Biochemist: One serine stands out at this site, the one to which acyl carrier proteins attach their phosphopantetheine arm. Our target is an acyl carrier protein from Burkholderia, and its partner is a 68-residue minibinder.

The target sequence is: MGNIDALDAVRTAIMQLHDVPTGQILPEHRLIEDLEMDSLALLELVMSLEECWQVSADRRQISSISTVLDLAAVLTRRC

The starting design is: SEEEIEEEIEAAEAAAEGISEPKTRVFFIATSVYLATRSIVRREGLSLSPIRLALSMAREKYEPILSQ

In silico complex, binder last:
Amino acid sequence: MGNIDALDAVRTAIMQLHDVPTGQILPEHRLIEDLEMDSLALLELVMSLEECWQVSADRRQISSISTVLDLAAVLTRRC
Amino acid sequence: SEEEIEEEIEAAEAAAEGISEPKTRVFFIATSVYLATRSIVRREGLSLSPIRLALSMAREKYEPILSQ
């Protein structure tokens, strides 16, 4: 599993969207509750990562995203 | 175009019928708009701009709920 690479990609994308240092973004942080993202910011993040990683998350995968780790898992597990 | 995006938003809102929690409903709608616009963009070989526009239009419409 390339979880560490995927985690770094997610952290970098969050930093680019919110100008938050990557060192303050932990895998267990909840994107909406802890990092103060709304639903649309989360989808913009998904869009950017899908393009970079050439993946296609479906509705179930997107709906299950809560933490940074959850999003990283979407990038590595596909369908 | 903006008209096509607005149609996707309306379809997503119709599909969200029965979701009463406002933030949950907005997330469902935004997800539906993203998936539909992504499908169109990928099928037609377009850039990401229509997807960004679609999400921006949804943000503008649901801004009061998002800021709660």

How does the binder sit against that serine?

Structural biologist: Both the structures and the effects on binding come from computation, with nothing measured. The serine is target S39, and binder F27 rests on it. The binder's second and third helices cover a hydrophobic patch that includes target L40, L43, V46, M47 and I62, bordered by the target's charged D38, E44, E50 and R59. Both chains have an R59, so I will say whose I mean.

Biochemist: Take the binder's own, then. What does R59Y do?

Structural biologist: Predicted binding is weaker, so the start remains the working design. This third-helix arginine forms a salt bridge with target D38 and lies against L40. Tyrosine touches both and hydrogen-bonds to D38, but a neutral hydroxyl is probably a poor substitute for a positive charge beside that carboxylate.

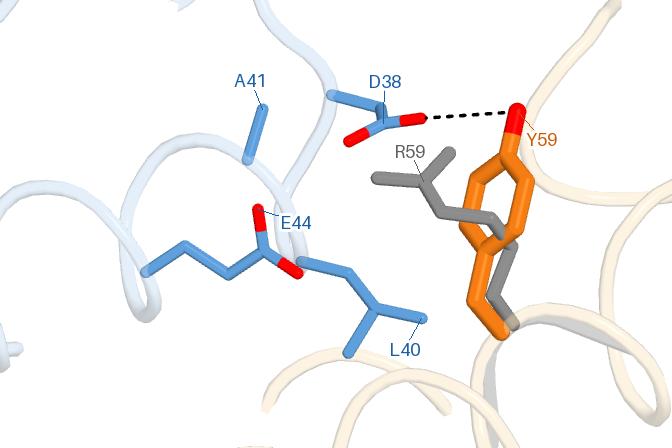
Binder R59Y near target D38 and L40, with the old side chain in gray, the new one in orange and target residues in blue. In every panel, a dashed line is a polar contact in that particular model; the text counts only contacts that most of the models share.

Biochemist: What about F27A, over the serine?

Structural biologist: It leaves predicted binding about the same, and the mutation is not kept. The ring, on the second helix, covers target S39, L42, I62 and S63, whereas alanine only grazes S39. The contacts don't explain why losing so much packing costs so little.

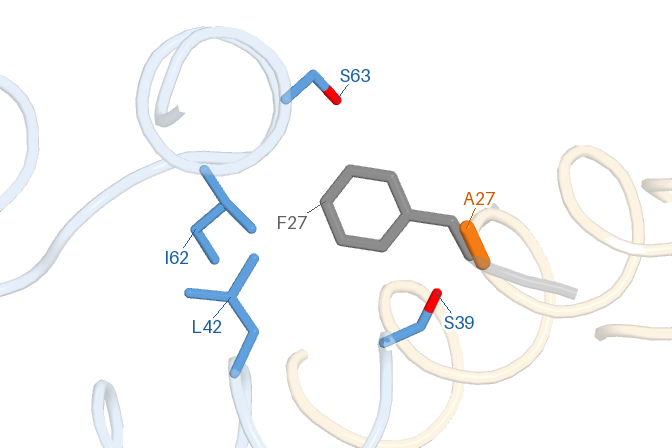
Binder F27A beside target S39, L42, I62 and S63.

Biochemist: And F28Y, next door?

Structural biologist: There is no real change in predicted binding, so F28 stays. Either ring leans on target R59, and the added hydroxyl picks up no new partner.

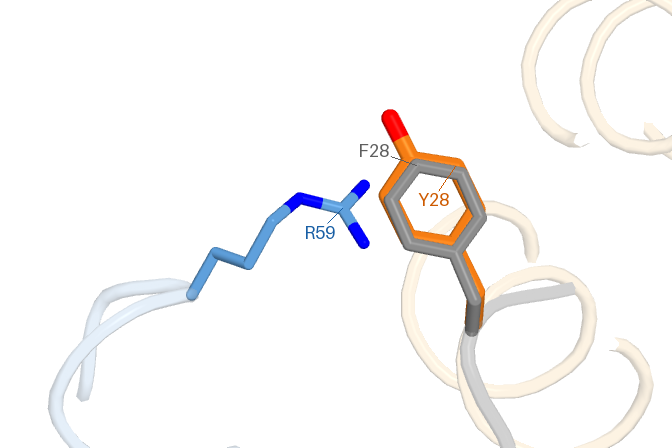
Binder F28Y beside target R59.

Biochemist: What happens with both, F27A+F28Y?

Structural biologist: Predicted binding is again level with the working design, which stays as it is. A27 brushes target S39 and Y28 rests on target R59, as each does alone. Binder R52 also loses touch with target M47, at no evident cost.

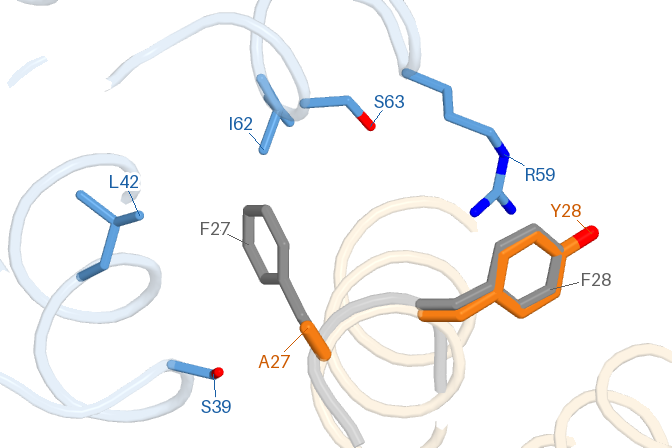
Binder F27A+F28Y with target S39, L42, R59, I62 and S63.

Biochemist: How does F27L+R59L fare?

Structural biologist: This variant is predicted to bind more weakly and is dropped. L27 hardly reaches target S39. L59 keeps the contact with target L40 but cannot form the salt bridge to D38, and binder L66 loses D38 too. The mutations aren't separated here, though tolerance of F27A and the result for R59Y make the missing charge a plausible cause.

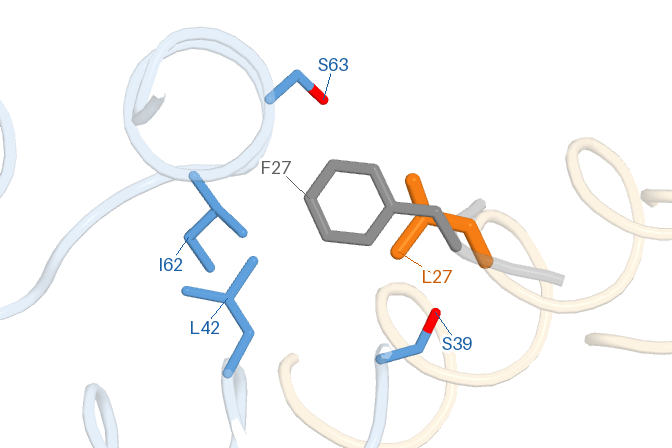
The binder's F27L mutation with target S39, L42, I62 and S63.

Biochemist: What comes of E10A+S32D?

Structural biologist: Predicted binding holds steady, and the pair is not adopted. Position 10, in the first helix, has no lasting target contact as either residue. In the second helix, aspartate turns the serine's hydrogen bond with target R59 into a salt bridge, while binder F28 loses its contact with that arginine. The gain and loss may cancel.

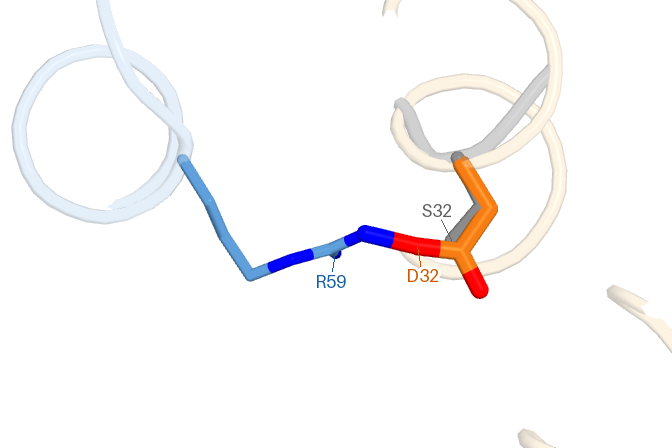
The binder's S32D mutation next to target R59.

Biochemist: And L55A, in the third helix?

Structural biologist: Much weaker binding is predicted, so the leucine stays. It lies across target L43 and E44, whereas alanine touches M47 instead. Elsewhere, binder R42 loses its links to target E50 and the V55 backbone, and binder L48 comes off M47. A new salt bridge from binder R59 to target E44 doesn't compensate. I infer that the leucine's bulk helps seat both helices.

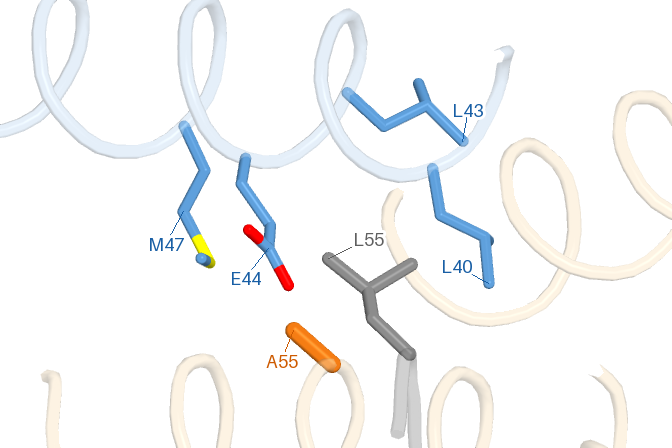
Binder L55A among target L40, L43, E44 and M47.

Biochemist: What does E10A+A58L give?

Structural biologist: Predicted binding is stronger, and this becomes the working design. Position 58, in the third helix, touches target L40 before and after, while position 10 still makes no steady contact. Leucine may bury more of L40 than a methyl group can, but A58L never appears alone, so I can't assign it the credit.

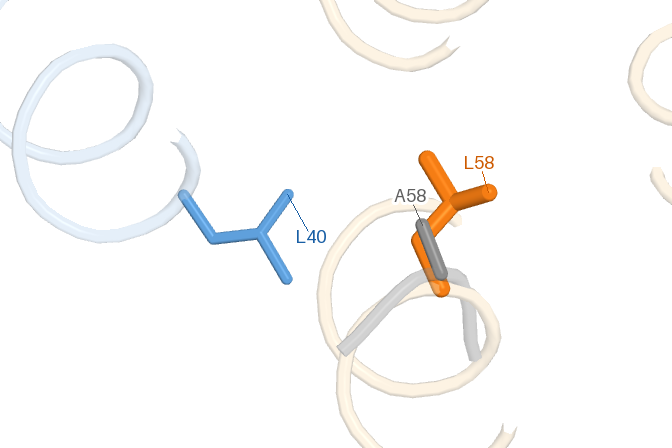
The binder's A58L mutation beside target L40.

Biochemist: From there, what about L35W?

Structural biologist: It makes predicted binding far weaker and is discarded. L35, on the second helix, rests against target R59. Tryptophan reaches target D58 and I62 as well, but binder F27 loses I62 and S63, and binder F28 loses target R59. The large indole seems to win its contacts by disturbing the fit around it.

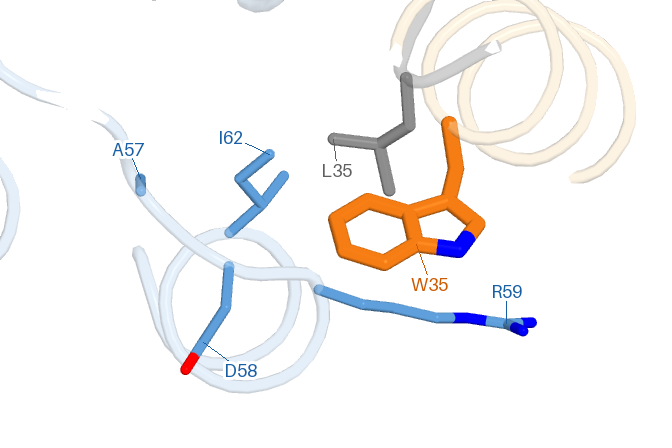
Binder L35W with target A57, D58, R59 and I62.

Biochemist: How about R38F+R52M?

Structural biologist: Predicted binding is much weaker here too, so both arginines remain. Binder R38, on the second helix, makes a salt bridge with target E50 and a hydrogen bond to the A57 backbone. Phenylalanine can do neither and lies against target V55 and S56. On the third helix, M52 touches target M47 as R52 does. I suspect the lost polar bonds, although the pair leaves the blame unresolved.

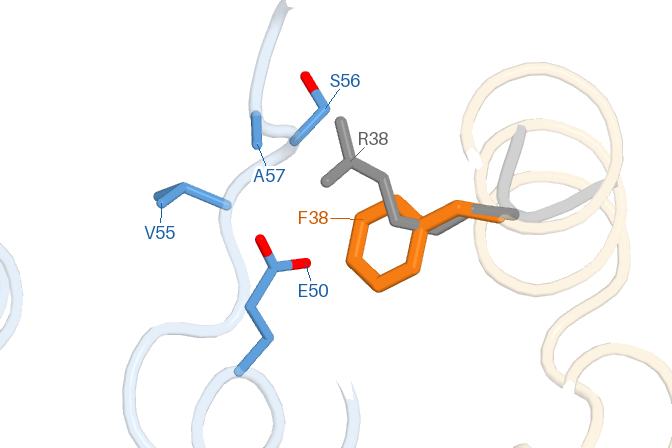
The binder's R38F mutation with target E50, V55, S56 and A57.

Biochemist: What is the effect of A14R?

Structural biologist: Essentially none on predicted binding, and it is not carried forward. Neither alanine nor arginine at this first-helix position engages the target consistently.

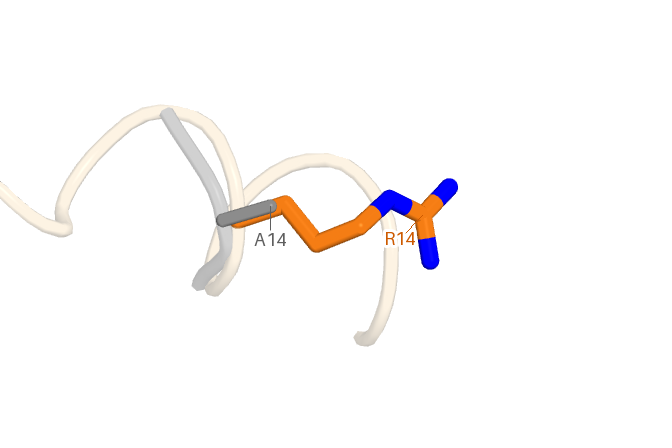
Binder A14R, with no target residue near enough to draw.

Biochemist: And F28K+A30G?

Structural biologist: The variant is predicted to bind about as well as the working design, which it doesn't replace. Lysine gives up the ring's contact with target R59, and position 30, also in the second helix, only skims target L40 and L43 with or without its methyl group. Neither original side chain appears essential.

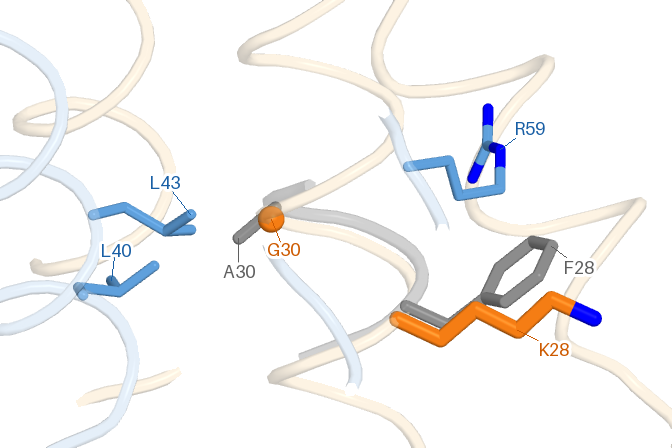
Binder F28K+A30G with target L40, L43 and R59.

Biochemist: What happens with Y34F+L35A?

Structural biologist: Predicted binding weakens, and neither mutation is kept. Binder Y34 reaches from the second helix across target L43, V46, M47 and I62, and hydrogen-bonds to E50. Phenylalanine retains the hydrophobic contacts but loses E50, while A35 no longer reaches target R59. Either loss, or both, could be responsible.

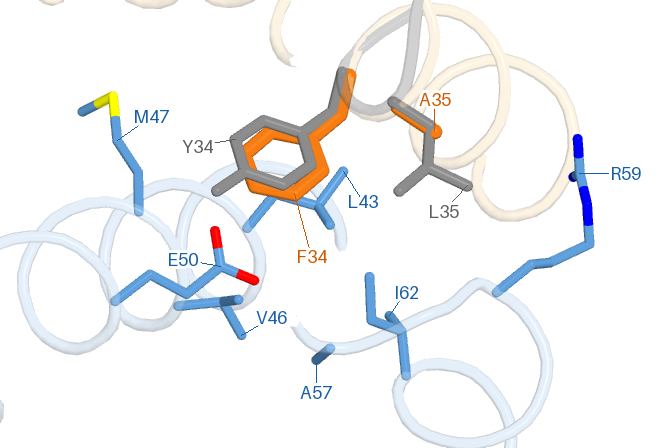
Binder Y34F+L35A with target L43, V46, M47, E50, R59 and I62.

Biochemist: And Y34L on its own?

Structural biologist: That also gives weaker predicted binding, so tyrosine stays. Of the ring's partners, leucine keeps only target L43. Binder L48 and R52 also lose target M47, and binder L55 loses L43. Hydrophobic character alone apparently can't replace the ring's reach and its hydroxyl.

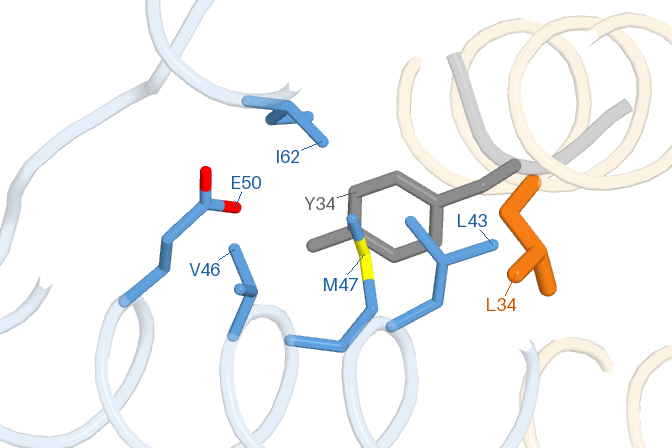
Binder Y34L with target L43, V46, M47, E50 and I62.

Biochemist: What does E3P do?

Structural biologist: Binding is predicted to be stronger, and E3P joins the working design. Neither residue has a steady target contact, so the interface offers no explanation. Proline often suits the first turn of a helix, and removing a glutamate might ease repulsion from an acidic target, but both ideas are conjecture.

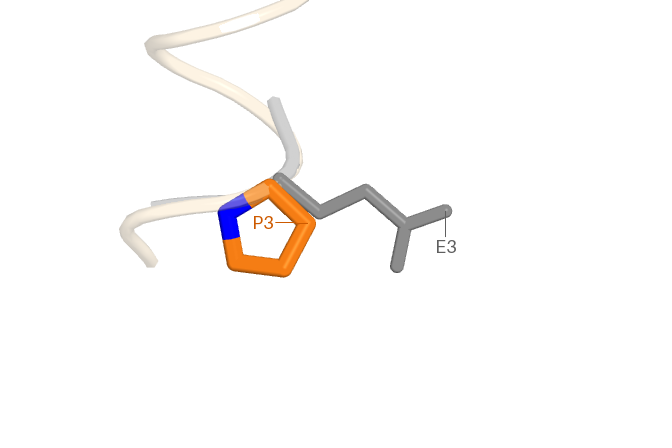
Binder E3P, with no target residue close enough to show.

Biochemist: How does I40R turn out?

Structural biologist: It strengthens predicted binding and is carried forward. Binder position 40, on the second helix, makes no persistent target contact before or after. Binder R42 actually loses its salt bridge to target E50 and its hydrogen bond to the V55 backbone, so the contacts don't account for the gain. Longer-range attraction is possible, though A14R adds the same charge elsewhere without benefit.

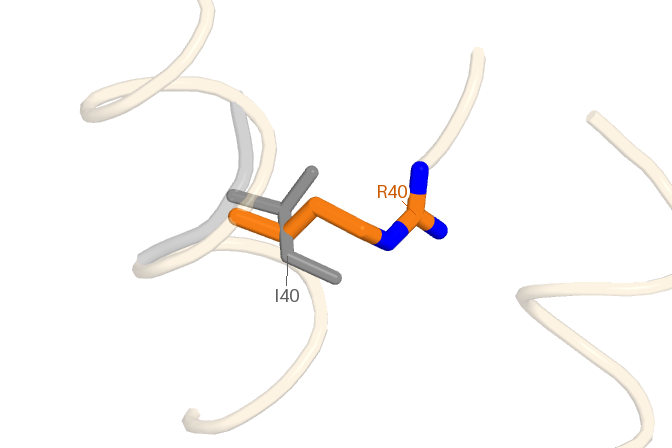
Binder I40R, with no target residue within drawing range.

Biochemist: What about S67N?

Structural biologist: Predicted binding is practically unchanged, and serine stays. This position at the end of the third helix has no stable contact with the target in either form.

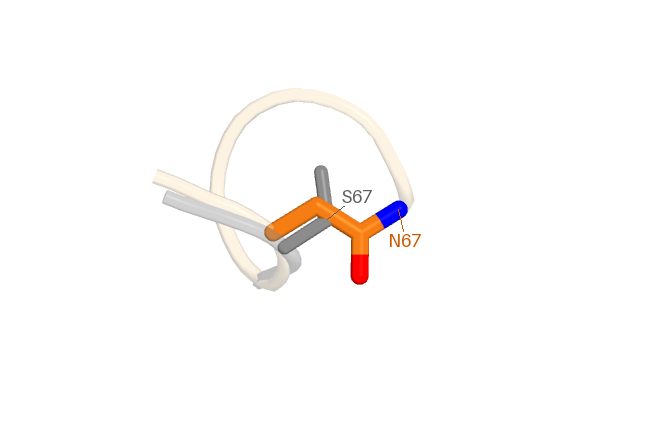
Binder S67N, with no target residue near enough to appear.

Biochemist: And Y34M?

Structural biologist: The prediction is weaker binding, so the variant is set aside. Like leucine, methionine holds only target L43, giving up V46, M47, I62 and the hydrogen bond to E50. Binder R52 gains a salt bridge with target E51, but a flexible chain seems unable to stand in for the broad ring and its polar tip.

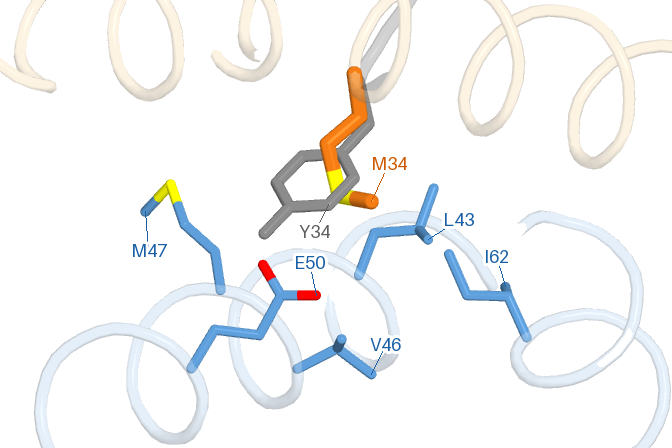
Binder Y34M with target L43, V46, M47, E50 and I62.

Biochemist: What does L58E do?

Structural biologist: Predicted binding becomes far weaker, and leucine is retained. Glutamate loses the contact with target L40 and finds no steady replacement, while binder F27 slips off target S63 and binder Y34 off V46. A carboxylate is probably ill suited to this greasy spot, especially with target D38 in the neighborhood.

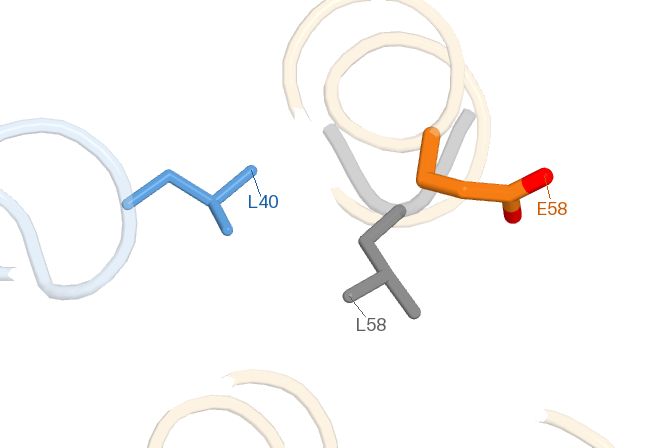
Binder L58E beside target L40.

Biochemist: Which design comes out best overall?

Structural biologist: The one carrying E3P+E10A+I40R+A58L. Its predicted binding is far stronger than that of the start, and its interface is modelled with confidence.

Its sequence is: SEPEIEEEIAAAEAAAEGISEPKTRVFFIATSVYLATRSRVRREGLSLSPIRLALSMLREKYEPILSQ

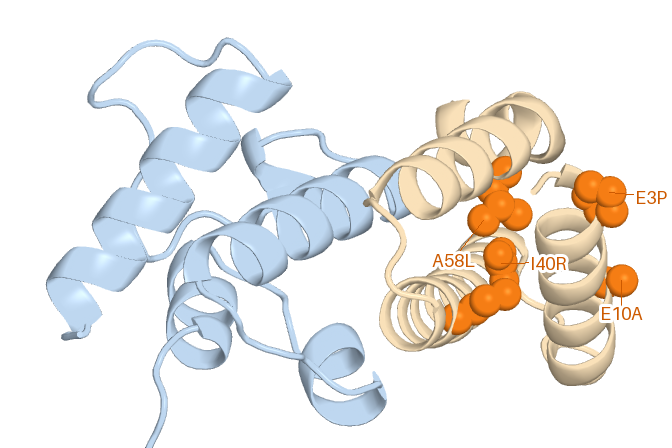
The whole final complex, with the target in pale blue, the binder in pale orange and the side chains of E3P+E10A+I40R+A58L as orange spheres.

Biochemist: So what does this target want from a binder?

Structural biologist: The predictions favor a well-fitted hydrophobic center with positive charges at its edges. That means tyrosine at binder position 34, spanning the target's L43, V46, M47 and I62 while bonding to E50. It also means leucine at binder 55 against target L43, and a nonpolar residue such as leucine at binder 58 against target L40. At the edges, they favor arginine at binder 59 for target D38 and probably at binder 38 for target E50, though that rests on a paired mutation.

Binder positions 27 and 28 are more forgiving than their contacts suggest, and binder P3 and R40 are favored without any steady target contact. The changes to avoid, on these predictions, are shrinking binder L55 to alanine, putting an acid at 58, crowding 35 with tryptophan, trading the ring at 34 for leucine or methionine, and removing the charge at 59 or, probably, at 38.